# A minibinder on the helical face of SigJ

The site on SigJ, an ECF RNA polymerase sigma factor from Streptomyces, mixes aliphatic side chains with small polar ones and a good many arginines. A binder has to cover the greasy patches without burying charged or polar groups that have no partner. Here a 93-residue minibinder is edited step by step, each variant being compared with the best design so far, the baseline. All structures and outcomes are computed predictions, untested by experiment.

Target sequence: MSKVEEFEELRPLLFSIAYRILGSVGEAEDAVQETWLRFDTSATRPVSAKGFLSATVTRIAIDVLRSARVRREKYVGPCCPSRS

Starting binder: DSDDELEELLREFEQARDEFAEKMAKIKEERHKKFLGMLFDIFLDEALELPNDPDITKEELQRWVNDQIEFYKEVIEELPEIEEEEEDDEEEQ

Binder helix 2 initially lies across target L13, S16, I17, R20 and I21 and reaches the loop residues V47 and S48. Helix 3 follows the target helix from A55 to R69.

## Helix 2 around target R20 and I21

The first step combines F35K and E46Q, and the predicted change in binding is a large decrease. Binder F35 sits against target I17, R20, I21 and T58, while E46 hydrogen-bonds to target S48 and touches K50. The variant has no reliable docked position. Lysine plausibly brings unwelcome charge to a greasy patch beside an arginine, but the two edits cannot be separated.

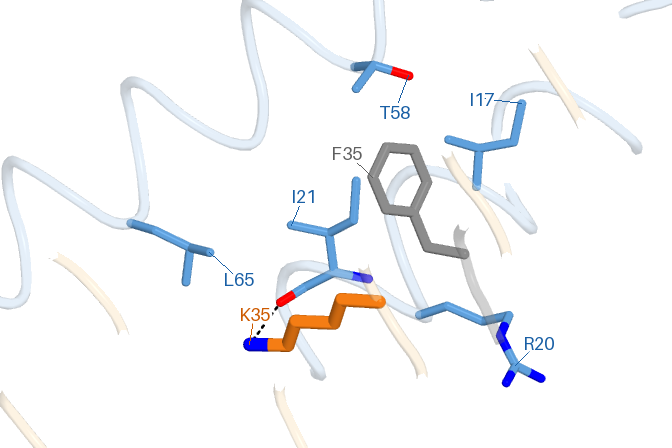
F35K near target I17, R20, I21 and T58, with the old side chain gray, the new one orange and target residues blue. Here and below, any dashes link polar atoms that lie close in one sampled model; the text counts only contacts that most of the models share.

When E29Y and R31V are introduced together, predicted binding is greatly weakened. Binder E29, in a loop, has no persistent target contact, whereas R31 hydrogen-bonds to the backbone of target R20 and I21. Valine's side chain cannot make such bonds, so R31V is the likelier cause, though neither edit is isolated and the complex is too uncertain to inspect.

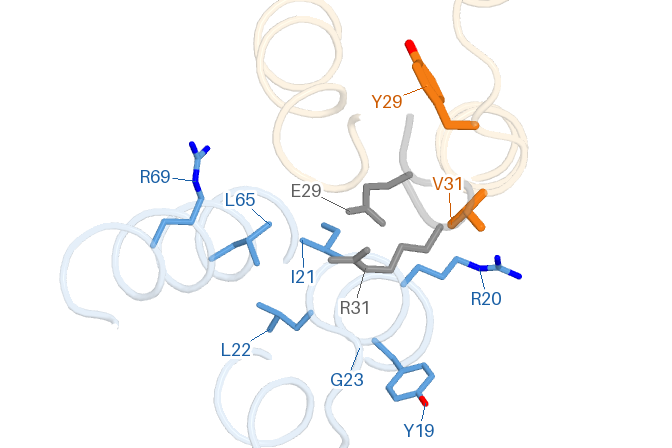
R31V and E29Y, with target Y19 through G23, L65 and R69.

Predicted affinity for the M38Q variant goes up. The binder's methionine simply rests against target S16 and R20. Glutamine hydrogen-bonds to both and also touches L13 and I17, so an amide of similar length seems better suited to this partly polar spot. Elsewhere, binder E78 gains a salt bridge to target R66. M38Q joins the baseline.

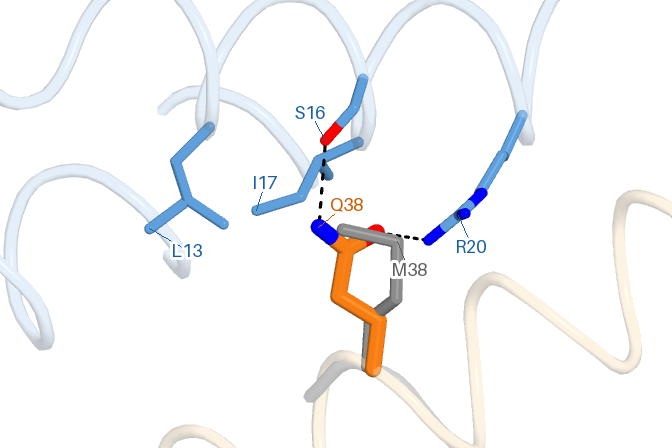
M38Q beside target L13, S16, I17 and R20.

## Helix 3 beside target R69

Given E85S, modelled binding stays about level. Binder E85 forms a salt bridge with target R69, and serine substitutes a hydrogen bond while keeping the contact. The charge pair apparently adds little, as is common near the wet edge of an interface. The baseline keeps E85.

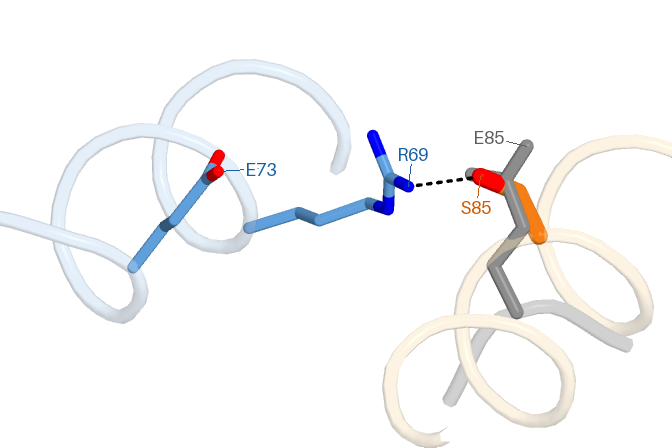
E85S near target R69 and E73.

## The middle of helix 2 and its flanks

The predicted interaction benefits from F35A. Where phenylalanine touches target I17, R20, I21 and T58, alanine keeps only I21, and binder L39 now reaches T58. The ring may be too bulky for the space, with a methyl group letting the helix settle more comfortably. F35A is carried forward.

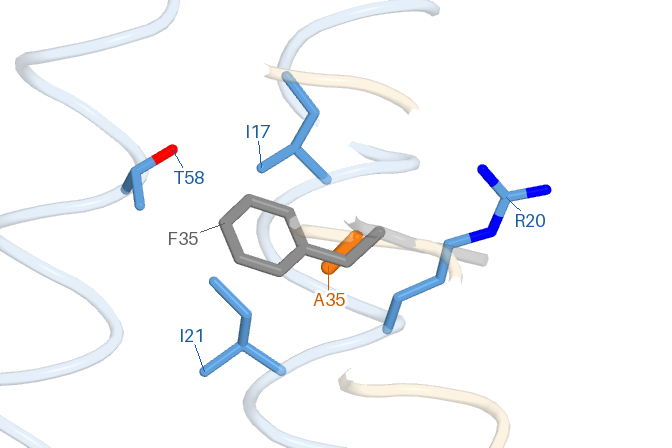
F35A among target I17, R20, I21 and T58.

The binder carrying K33R and G37I is predicted to outperform the baseline. Neither position makes steady contact with the target before or after, and the salt bridge from binder E74 to target R59 disappears, so the contacts do not explain the gain. Replacing a glycine could stiffen helix 2, but neither edit is tested alone. Both enter the baseline.

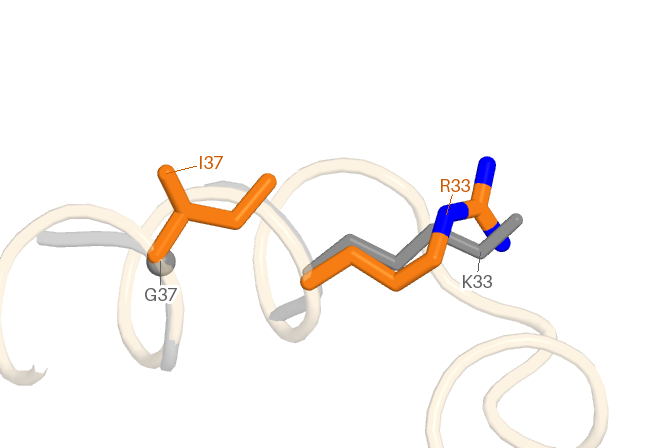
K33R and G37I, with no target residue close enough to draw.

For H32Q with E85A, the computed change in binding is a decrease. Like histidine, binder Q32 touches target I21 and hydrogen-bonds to its backbone. Position 85, which by now has no steady contact, meets target R69 as alanine, and the E74 bridge to R59 returns. Nothing here clearly accounts for the loss, and the pair is dropped.

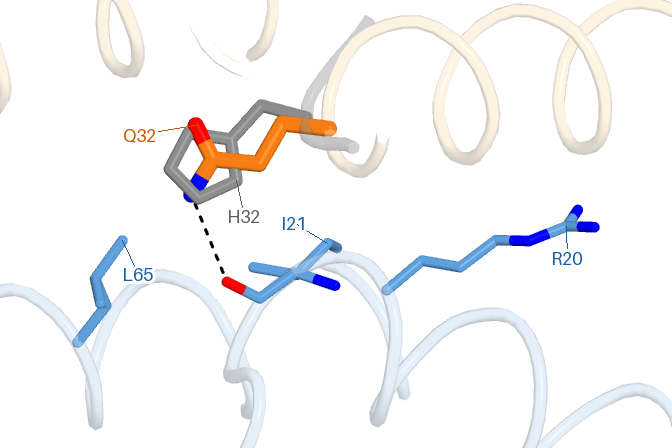
H32Q near target R20, I21 and L65.

When R31P goes into the baseline, predicted binding is much weaker. Proline still touches target R20 but loses the hydrogen bonds to the backbone of R20 and I21. Binder Q38 also lets go of target S16, I17 and R20, and new contacts farther along, including binder E46 to the backbone of target G51, do not compensate. Proline probably both removes an anchor and distorts the helix.

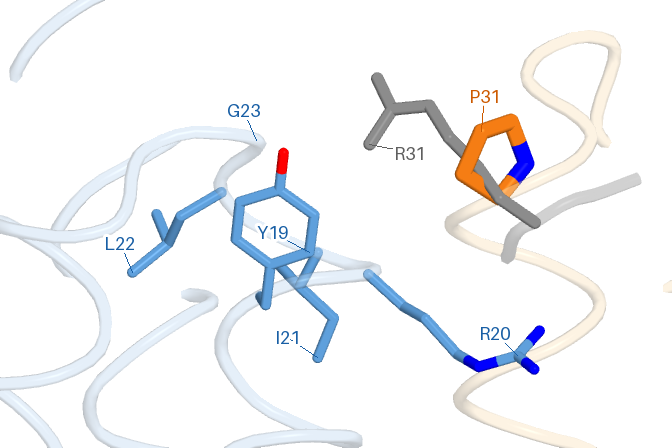
R31P beside target Y19, R20, I21, L22 and G23.

## From the V47 loop to the I17 patch

Predicted affinity for the W64F variant stays about the same. Either ring, on binder helix 3, covers target V47 and S48, and with phenylalanine binder E60 also reaches V47. The indole's extra bulk and NH appear unnecessary. W64 stays.

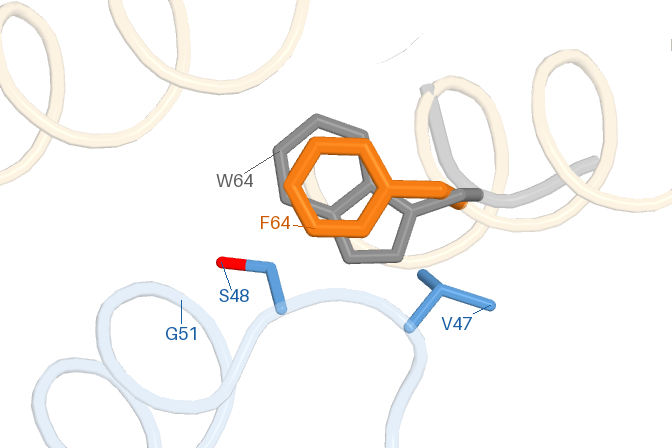
W64F near target V47, S48 and G51.

With A35D, modelled binding drops steeply. Binder A35 lies against target R20 and I21 in the baseline, but the aspartate variant cannot be placed with any certainty. Even with an arginine nearby, stripping water from a carboxylate next to I17 and I21 is likely to be costly. That fits the earlier result with lysine, and A35 is retained.

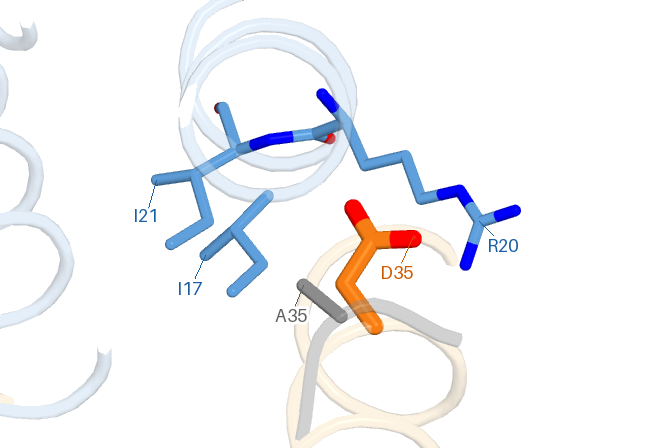
A35D beside target I17, R20 and I21.

## The ends of the interface

The predicted interaction is essentially unaffected by I42V with D89E. Binder V42 keeps isoleucine's contacts with target L13 and K50 but loses S54. At the end of helix 3, D89 sits near the like charge of target E73, whereas E89 has no steady contact. Either both changes matter little or they offset each other. Neither is kept.

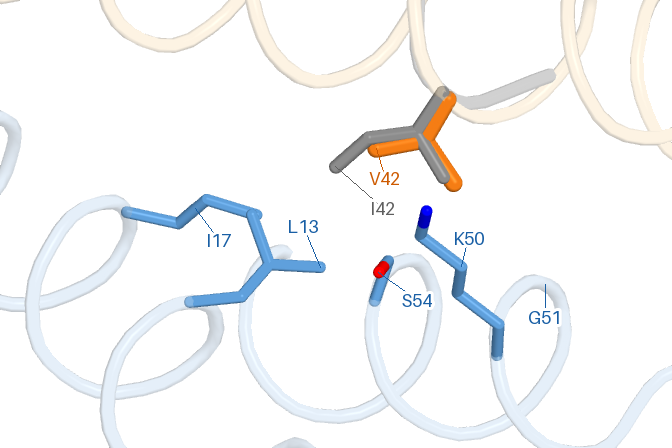
I42V among target L13, I17, K50, G51 and S54.

The binder carrying E85A alone roughly matches the baseline in predicted binding. Alanine touches target R69 where glutamate has no steady contact, and binder E74 again pairs with target R59, to no evident benefit. E85 stays, and this result points to H32Q as the cause of the loss when the two were combined.

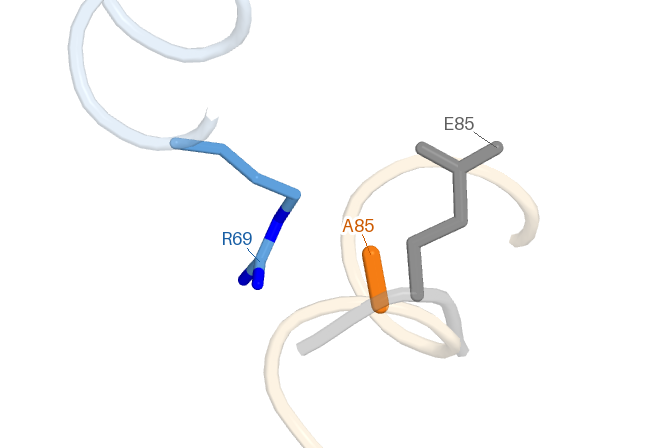
E85A next to target R69.

For H32Q with I56V, the predicted change in binding is a large decrease. Binder Q32 keeps the hydrogen bond to the backbone of target I21 but loses the packing against that residue. In the binder's loop, V56 meets target V47, which isoleucine only grazes. Meanwhile binder K34, Q38 and I42 lose contacts with target R20, S16 and S54, respectively. The histidine ring may seat helix 2 better than an amide does, although I56V could share the blame. The baseline stands.

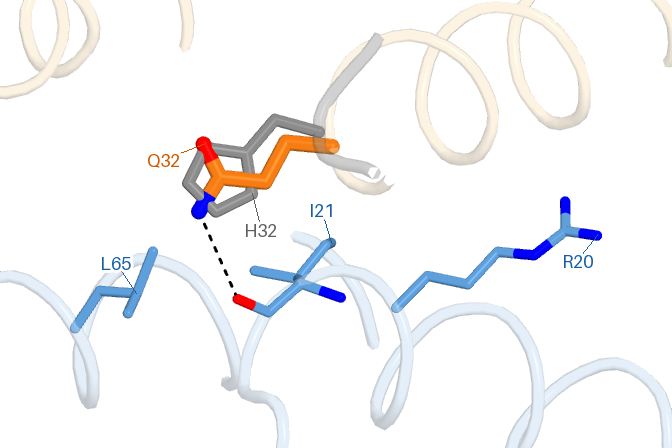
H32Q with target R20, I21 and L65.

When R31P and D89E are introduced, predicted binding is again greatly weakened. Binder P31 has no hydrogen bonds to the target backbone and only brushes R20, and Q38 loses its bond to target S16. E89 once more avoids target E73, but that is no rescue. R31P alone already produces a loss of this order, and the pair is discarded.

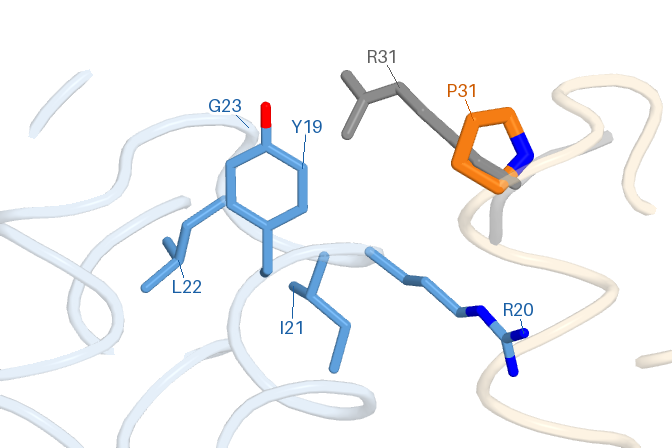
R31P near target Y19 through G23.

## Helix 2 against target S54 and T58

Predicted affinity for the L39I variant goes down. Binder L39 lies against target S54 and T58, while isoleucine keeps T58 and trades S54 for I17. Binder Q38 loses its hydrogen bond to target S16, and I42 and E46 slip off S54 and K50. Branching close to the backbone may nudge the helix out of place.

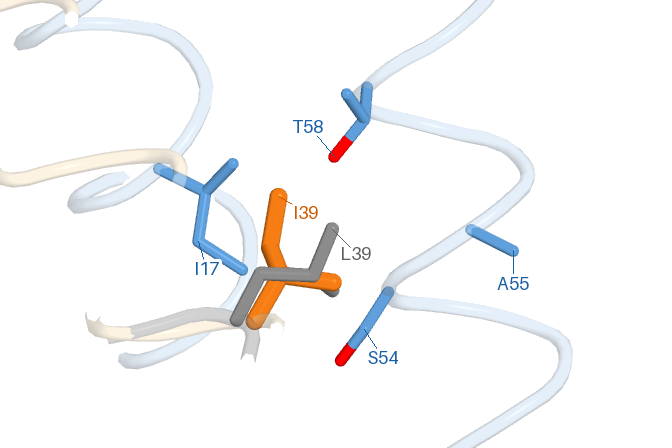
L39I among target I17, S54, A55 and T58.

Given L39F, modelled binding also drops. The ring touches target S54 and A55 but gives up T58, and binder F43 loses its own contact with A55. Since both an isomer and a larger ring do worse, leucine's shape seems to matter beyond its hydrophobicity. L39 stays.

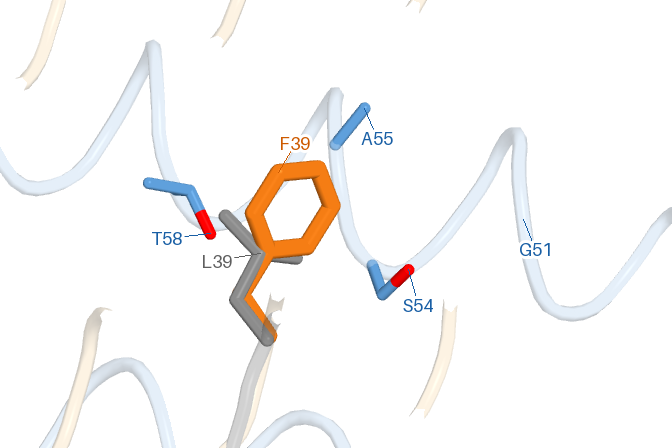
L39F near target G51, S54, A55 and T58.

## What the SigJ site asks of a binder

The best design carries K33R, F35A, G37I and M38Q. It is predicted to bind far better than the starting binder, with a confidently modelled interface.

Final binder: DSDDELEELLREFEQARDEFAEKMAKIKEERHRKALIQLFDIFLDEALELPNDPDITKEELQRWVNDQIEFYKEVIEELPEIEEEEEDDEEEQ

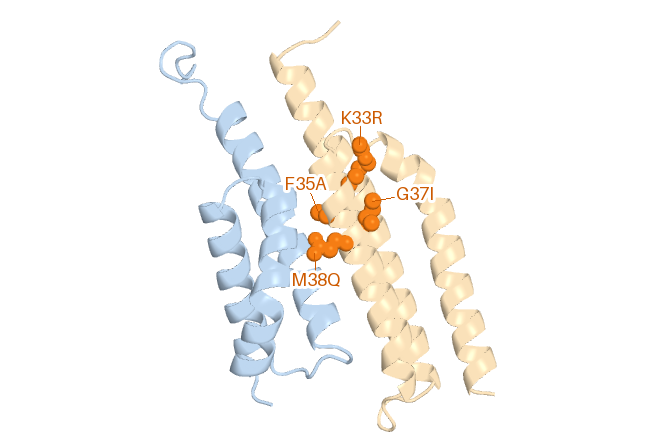
The final complex, with the target pale blue, the binder pale orange and side chains that differ from the start as orange spheres.

The predictions favor a helix 2 fitted closely to target S16, I17, R20 and I21. Binder R31 and H32 bond to the target backbone, and every variant that replaces either fares worse. Position 35 does best small and nonpolar, position 38 with an amide that reaches target S16 and R20, and position 39 with leucine against S54 and T58. R33 and I37 help as a pair without steady target contact.

Binder I42, L50 and W64 cover target L13 and the V47 loop, with phenylalanine tolerated at 64 and apparently valine at 42. Binder F43, F71, V75, L79 and I82 line the target helix from A55 to R66, though none of these is varied. Charge pairing at binder positions 74 and 85 shows no consistent predicted benefit. The predictions argue most strongly against charge at 35 and proline at 31, and also against isoleucine or phenylalanine at 39.